Scientist: The target is a leucine–tRNA ligase from Eubacteriales, possibly a single domain of it: MLESSLHKAIKKVGEDIVQLKMNTAIATLMSLINEIDNAGGVTKEEFRIFLLLLNPFAPHITEELWQMAGFEGQIAHAAWPVYDEAKCHDAEVEIAVQVCGKVRGRVVIAADLDGASAIAAAKQAAGIPEQLAGKAVVKEIYVPGKLVNIVVK

The starting minibinder is: SLFSKLKEAIKLFLEQLFDEILTVVKSEEEYEESFERIIEGVEPRFRDRLLETYDESEGDDDDFVFLN

Modelled complex:
């Protein structure tokens, strides 16, 4: 989703500029361009934010684009965009499902899903029931946002 | 869309800027001045490319089609 990508970019570019990490700020902007491509375009508000993030690196290009898009005033005088920390997270994550430490499948779950529900979803992931068939589950481990490991014997 | 046409110029600009910044010595005073000079040296070429792209699309308001 482009909304979370924009909030992450606002946060990251802002932090990098304060710390003079210009190369990582630029890398973030290049990744954002790719995400805009994947989304098929931008809203006018999203474009406004993009120009604001680009402005420290391209003051004249962004001023030209600001005027062409019809935004008011000069970009140099516009406020830095504000991010919402709650929106910096994807709603869903894809995690690896391991059986005895070996990746056997993947499942998409809510990023904030509790461990018991994450394990239950992992056990039902494509290919996983076959890996567990006829075996006793000894241990179940959820590493939030990363993986579930199911140990069987 | 106009963003599709402009994105290549912007990507090439950012790639050039990234490469030139990597060659800069990271002293606090020298780094900031070097960064500003790199931008001043790189940006005009890509600004001209971007304006040419806009002129070739006739500068029609339809080329700034945004998503809802």
């Amino acid at each position: 989703m482009l909304e979370s990508s924009l909030h992450k970019a606002i946060k990251k570019v802002g932090e990098d500029i304060v710390q003079l990490k210009m190369n990582t700020a630029i890398a973030t902007l290049m990744s954002l361009i790719n995400e805009i491509d994947n989304a098929g375009g931008v809203t006018k508000e999203e474009f406004r934010i993009f120009l604001l993030l680009l402005n420290p690196f391209a003051p004249h290009i962004t001023e030209e684009l600001w005027q062409m898009a019809g935004f008011e005033g000069q970009i140099a005088h516009a406020a830095w965009p504000v991010y919402d920390e709650a929106k910096c997270h994807d709603a869903e994550v894809e995690i690896a499902v391991q059986v005895c430490g070996k990746v056997r499948g993947r499942v998409v779950i809510a990023a904030d899903l509790d461990g018991a529900s994450a394990i239950a979803a992992a056990k039902q992931a494509a290919g996983i029931p076959e890996q567990l068939a006829g075996k006793a589950v000894v241990k179940e481990i959820y590493v939030p946002g990363k993986l579930v490991n199911i140990v069987v014997k | 869309s106009l963003f599709s046409k402009l994105k290549e110029a912007i990507k090439l600009f950012l790639e050039q800027l990234f490469d030139e910044i990597l060659t800069v010595v990271k002293s606090e005073e020298e780094y900031e001045e070097s960064f500003e000079r790199i931008i001043e040296g790189v940006e005009p070429r890509f600004r001209d490319r971007l304006l040419e792209t806009y002129d070739e699309s006739e500068g029609d308001d339809d080329d700034f089609v945004f998503l809802n």

How does it sit?

Colleague: It lays two helices and a terminal loop against a largely helical, hydrophobic surface. The first helix covers target Ile26, Met30 and Ile33, the second runs past target Phe57, His60 and Glu64, and the loop lies along target Gly41 to Phe47. Every structure and every verdict on binding here is a computed prediction, not a measurement.

Scientist: Call the best design so far the parent. What do the binder mutations F3Y, F35L and F66Y do together?

Colleague: The modelled interaction gets much weaker, and the candidate has no reliable placement. In the parent, Phe3 and Phe66 both touch target Phe47, while Phe35 meets target Met22 and Phe57. Adding hydroxyls or removing a ring could disturb that oily packing, but the effects can't be separated.

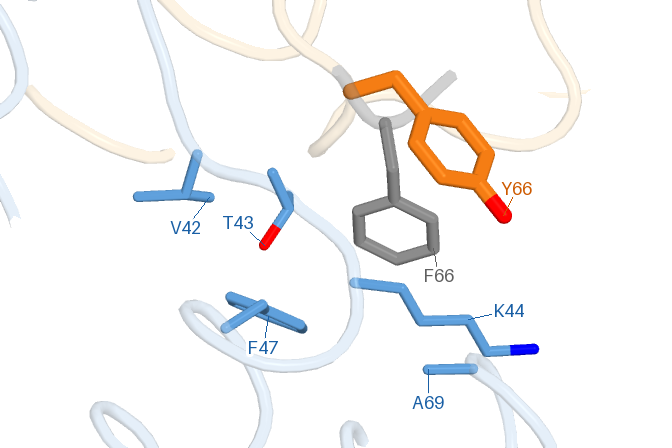
F66Y beside target Val42, Thr43, Lys44, Phe47 and Ala69, with the old side chain gray, the new one orange and the target blue. Throughout, dashed lines are the polar contacts of just the one model drawn; the text goes by what most predictions agree on, which may be fewer bonds.

Scientist: What about E43S, in the second helix?

Colleague: It is predicted to be strongly deleterious, leaving the binding mode uncertain. Binder Glu43 rests against target Ala58 through Ile61 and hydrogen-bonds to the backbone of His60 and Ile61. Serine is probably too short to do the same.

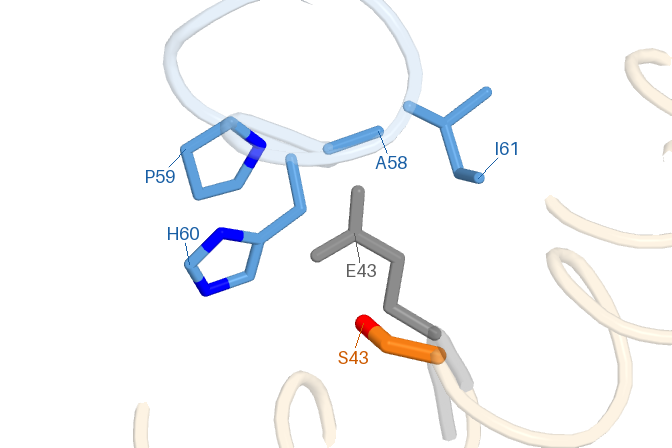
E43S with target Ala58, Pro59, His60 and Ile61.

Scientist: And L22M, in the first helix?

Colleague: It ranks level with the parent, which stays. Leucine only grazes target Asn23, and methionine settles against it, but this peripheral contact seems to matter little.

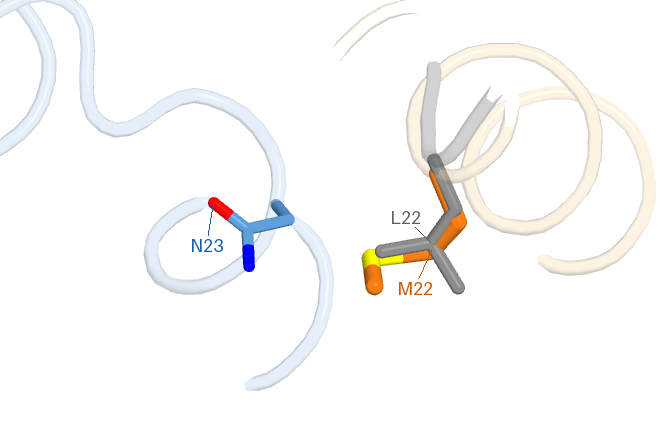
L22M next to target Asn23.

Scientist: How about I10L, Y54I and L67V?

Colleague: The set is predicted to be neutral and isn't kept. Position 10 still meets target Phe50, and position 54 target Met68. Val67 retains leucine's backbone hydrogen bond to target Val42, which needs no particular side chain. Binder Leu14 and Arg47 each lose a contact, without evident net cost.

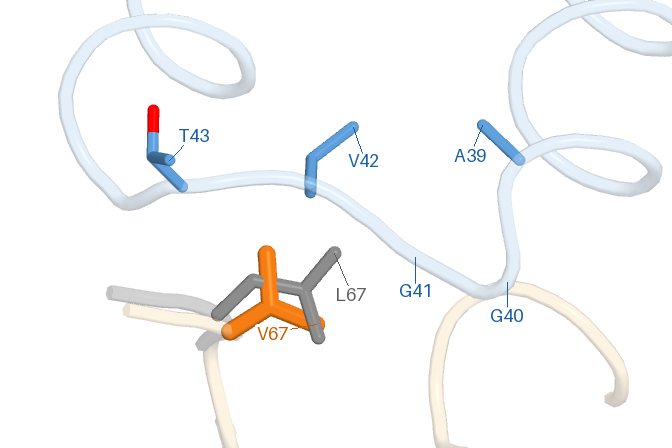
L67V along target Ala39 through Thr43.

Scientist: Suppose we combine F18E, E43D and L51N.

Colleague: That candidate ranks lower, with no dependable arrangement on the target. Phe18 normally covers target Ile26 and Met30, poor company for a charge. Aspartate shortens the reach at position 43, and asparagine replaces a leucine lying against target Glu64. Any of these might contribute.

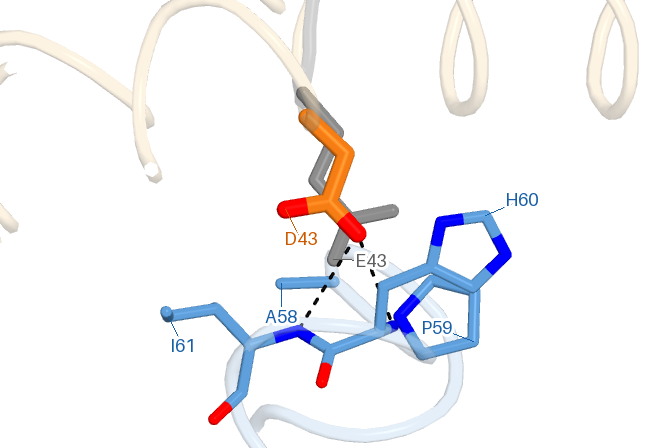
E43D near target Ala58 through Ile61.

Scientist: What does Y31L do in the second helix?

Colleague: Predicted binding is essentially unchanged, so tyrosine stays. Leucine gives up a hydrogen bond to the backbone of target Leu20 and a contact with target Met22. It still touches Leu20, as binder Glu28 now does too, so that bond looks dispensable.

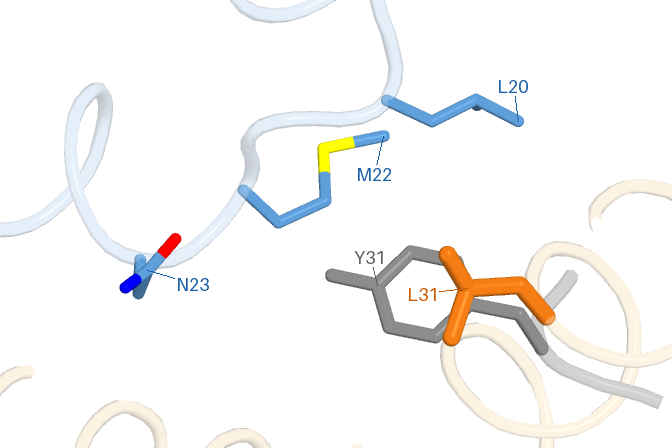
Y31L with target Leu20, Met22 and Asn23.

Scientist: Next are F35W, E43T and L67H.

Colleague: They are predicted to weaken binding sharply, and no clear pose emerges. Tryptophan may crowd target Met22 and Phe57, and histidine changes the loop's face toward target Val42. Threonine, like serine, may fall short of Glu43's backbone partners, which could be enough by itself.

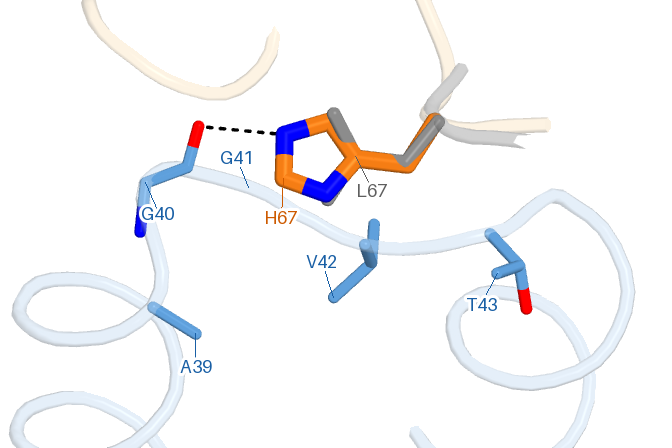
L67H beside target Ala39 through Thr43.

Scientist: And E43P alone?

Colleague: It ranks far lower, again without a trustworthy pose. Proline's side chain can't accept hydrogen bonds from target His60 and Ile61, and it may also distort the binder's helix.

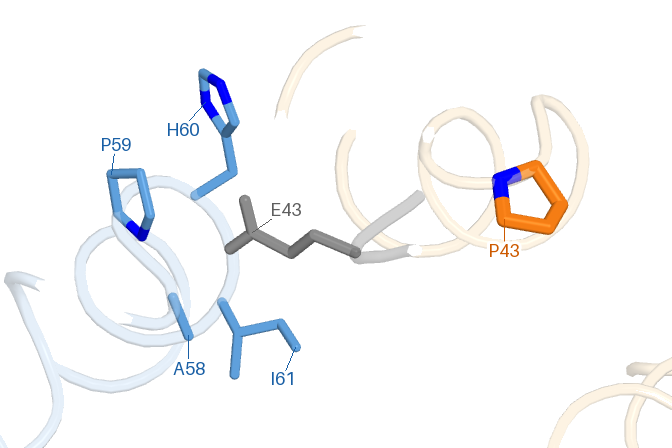
E43P laid onto the parent's pose, with target Ala58 through Ile61.

Scientist: What happens with Y31M, E43N and F46M?

Colleague: The modelled interaction gets far weaker and its geometry is unresolved. Position 31 has already tolerated leucine, and binder Phe46 only brushes target Ile61. Suspicion therefore falls on asparagine, which is shorter than glutamate and uncharged, though it isn't tested alone.

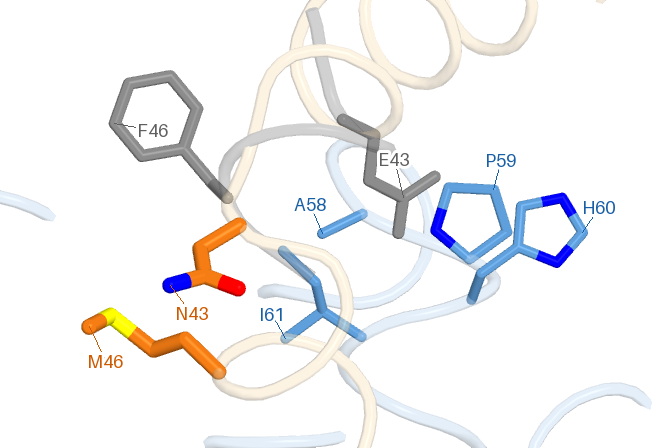
E43N and F46M laid onto the parent's pose, near target Ala58 through Ile61.

Scientist: Consider I21R, F66L and L67F.

Colleague: The prediction is strongly deleterious, with no convincing docking. Arginine brings charge to the fringe near target Met22 and Ile26. The loop's ring also shifts along by one position, so it may no longer reach target Phe47. The cause remains open.

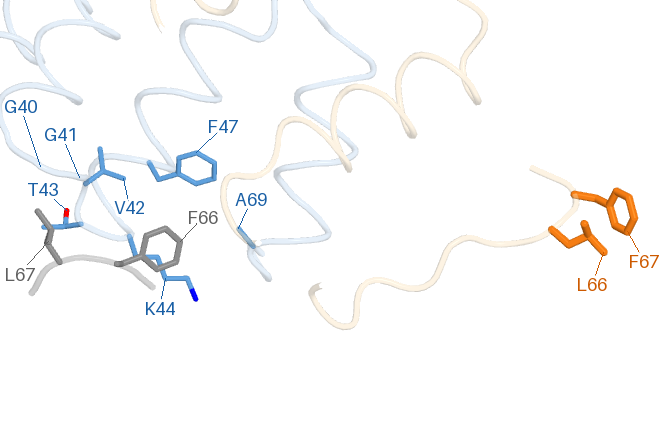
F66L and L67F laid onto the parent's pose, with target Gly40 through Lys44, Phe47 and Ala69.

Scientist: What about F18Y, in the first helix?

Colleague: It is predicted to strengthen binding, and this candidate becomes the parent. The ring stays against target Asn23 and Ile26, though its Met30 contact lapses in this model. A hydroxyl may suit the partly polar surroundings, but no new hydrogen bond appears, so the contacts don't explain the gain.

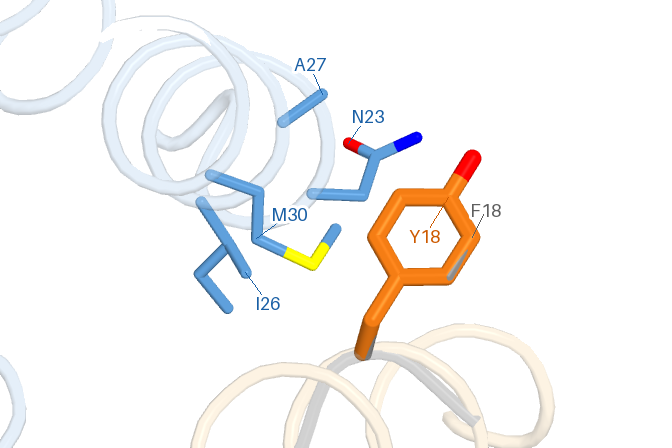
F18Y among target Asn23, Ile26, Ala27 and Met30.

Scientist: On that parent, what do K7I, I39R and R47Y do?

Colleague: The modelled interaction gets stronger, and all three carry forward. Ile7 trades lysine's salt bridge with target Asp37 for packing against Ile33 and Asp37. Arg39 keeps the contacts with target Phe57 and Pro59 and adds a hydrogen bond to Pro56's backbone. Tyr47 lies across target His60, Ile61 and Glu64, hydrogen-bonding to the last. Both new side chains in the second helix combine packing with a polar link, which may help, but the credit belongs to the set.

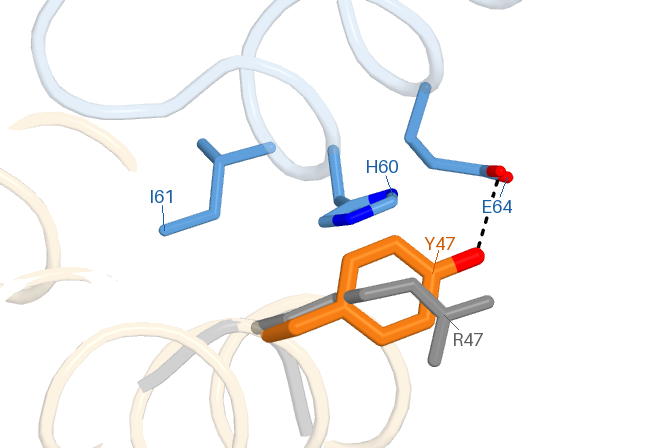
R47Y with target His60, Ile61 and Glu64.

Scientist: Now take L22F, F64H and F66M.

Colleague: This candidate ranks far below the parent. Neither Phe22 nor His64 makes a lasting contact, and Met66 merely skims target Gly40 to Val42. Both loop positions lose target Phe47 and Ala69, and binder Leu67 loses its backbone bond to Val42. The loop appears to come loose without its rings.

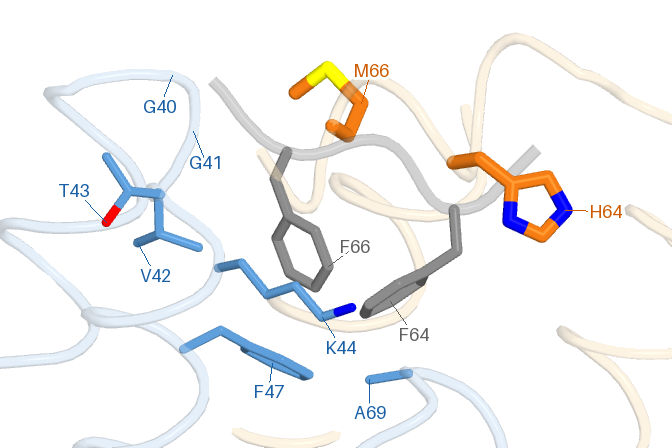
F66M and F64H near target Gly40 through Lys44, Phe47 and Ala69.

Scientist: How do L14Y, F64L and L67I fare?

Colleague: A large weakening is predicted. Leu64 and Ile67 preserve the loop's contacts. Position 14, which sits among target Ile26, Leu29, Met30 and Leu54, exchanges Ile26 for Ile33. Tyrosine may be too bulky and polar for that hydrophobic hollow, although it isn't isolated here.

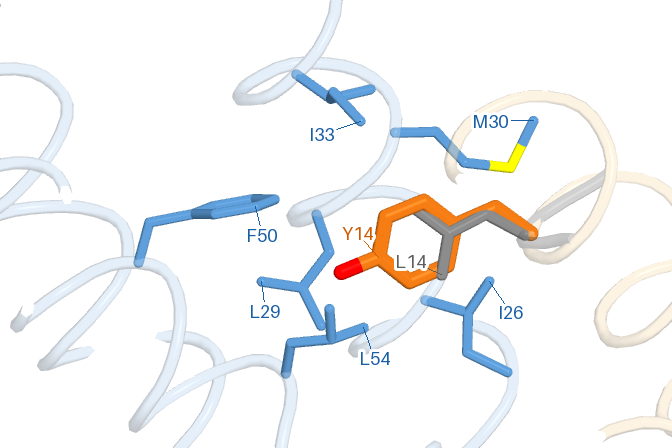
L14Y among target Ile26, Leu29, Met30, Ile33, Phe50 and Leu54.

Scientist: And F66I by itself?

Colleague: It is predicted to be deleterious. Isoleucine forms a backbone hydrogen bond with target Val42 but loses phenylalanine's packing against Thr43, Lys44, Phe47 and Ala69. Hydrophobicity alone seems insufficient, so the ring's shape and reach probably matter.

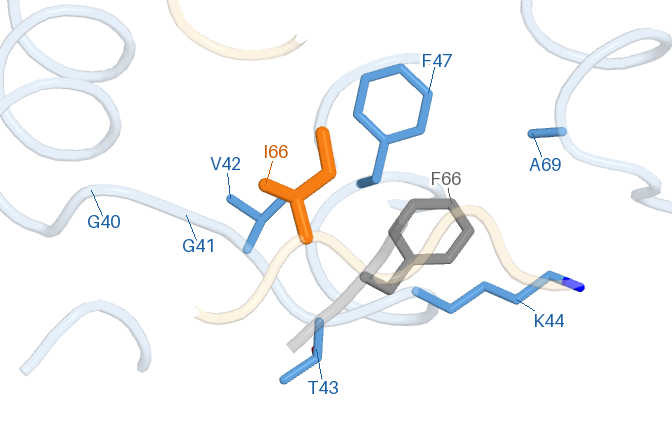
F66I with target Gly40 through Lys44, Phe47 and Ala69.

Scientist: What about I7K, R39I and L67R?

Colleague: The modelled interaction gets weaker. The first two restore starting residues, recovering the salt bridge to target Asp37 but giving up the Ile33 contact and the Pro56 bond. Arg67 adds a salt bridge to target Glu46 and a hydrogen bond to Gly41's backbone. Exposed charge pairs compete with water, which may be why they don't compensate.

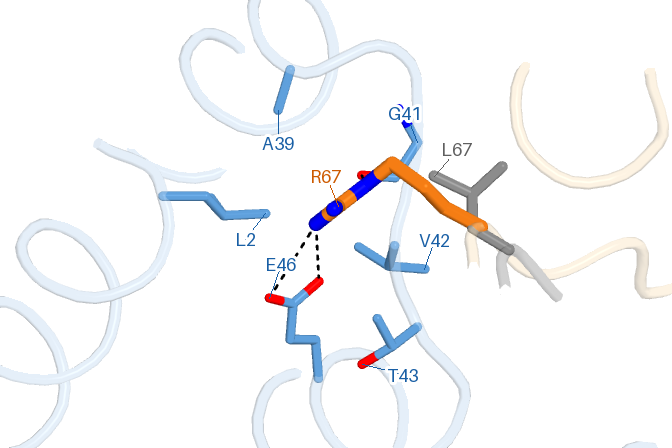
L67R near target Leu2, Ala39, Gly41, Val42, Thr43 and Glu46.

Scientist: Then there are L6V, Y54F and D61P.

Colleague: They are predicted to be beneficial, giving a new parent. Val6 keeps leucine's contact with target Leu65. Phe54 touches target Glu64 as well as Met68, and binder Phe64 regains Met68. Like the aspartate it replaces, Pro61 has no persistent target contact, though it might stiffen the loop. Their individual shares are unknown.

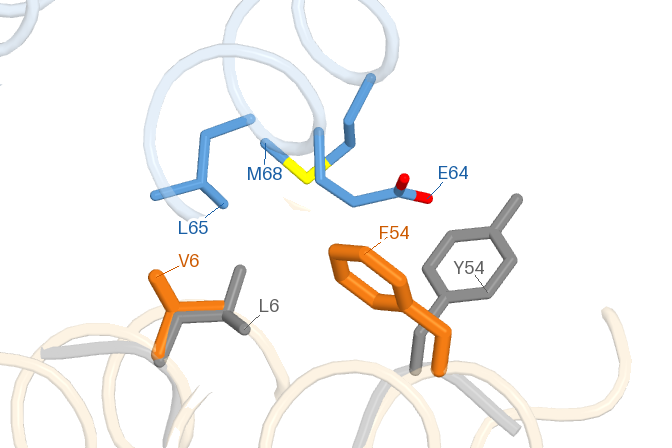
Y54F and L6V with target Glu64, Leu65 and Met68.

Scientist: What do F3M, F64L and L67I do?

Colleague: They rank about even with the parent and aren't adopted. Met3 leaves target Ile36 and Gly40 to Val42 for Phe47. Leu64 keeps target Phe47 and Met68 and adds Ala69, while Ile67 retains the backbone bond. Since F64L and L67I are tolerated here, L14Y looks the likelier cause of the earlier drop, although the parent differs.

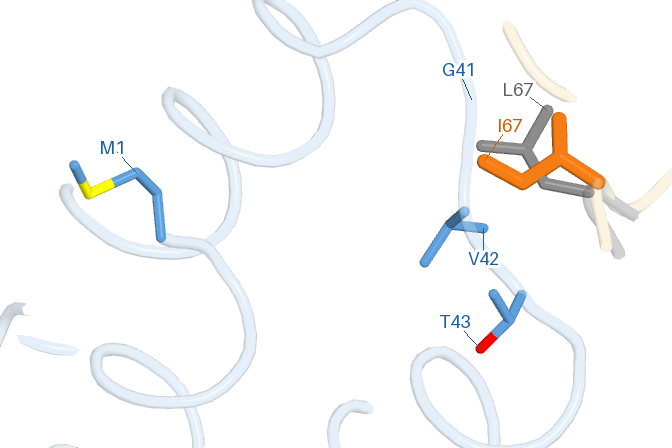
L67I beside target Met1, Gly41, Val42 and Thr43.

Scientist: And K11L, Y18A and L67M?

Colleague: The combination is predicted to weaken binding. Leu11 gains target Met30 but drops the salt bridge that Lys11 makes with Asp37 in this parent. Ala18 touches only target Ile26, where tyrosine also covers Asn23 and Met30, and binder Ile7 loses its contacts. Met67 keeps the backbone bond, so thinner packing along the first helix is a plausible cause.

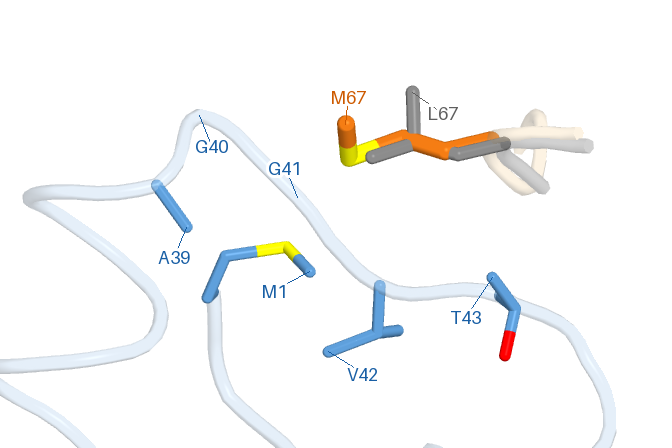
L67M with target Met1 and Ala39 through Thr43.

Scientist: Which design comes out best overall?

Colleague: The one carrying L6V, K7I, F18Y, I39R, R47Y, Y54F and D61P. It ranks far above the start, with a confidently predicted interface: SLFSKVIEAIKLFLEQLYDEILTVVKSEEEYEESFERIREGVEPRFYDRLLETFDESEGDPDDFVFLN

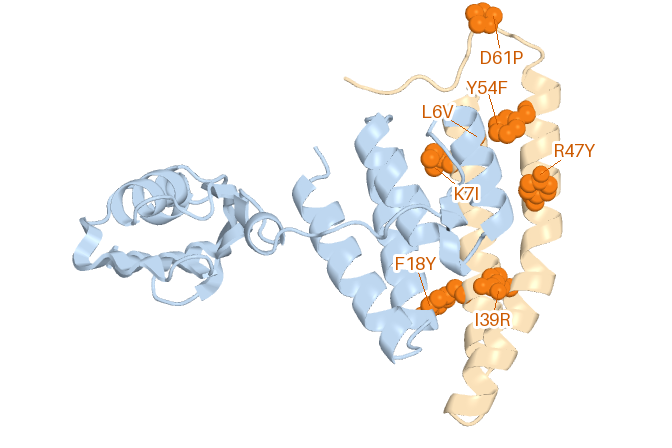
The final complex, with the target pale blue, the binder pale orange and side chains that differ from the start as orange spheres.

Scientist: So what does this target want from a binder?

Colleague: The predictions favor glutamate at binder position 43, reaching the backbone of target His60 and Ile61, and phenylalanine at 66, against target Phe47. Single mutations support both. They also favor tyrosine at 18, over target Asn23 and Ile26.

The evidence elsewhere comes mostly from combinations. It favors a hydrophobic first helix, with Ile7, Ile10 and especially Leu14, and Phe35 against target Phe57. Arg39 and Tyr47 supply packing plus hydrogen bonds, and Phe54 covers target Met68. In the loop, position 64 seems to need a hydrophobic side chain, while 67 accepts several aliphatic ones that keep its backbone paired with target Val42. Positions 22 and 31 show some latitude.

The predictions argue against shortening Glu43, removing the ring at 66 and, less certainly, crowding position 14 or putting a small or charged residue at 18. Extra salt bridges are not expected to make up reliably for lost packing.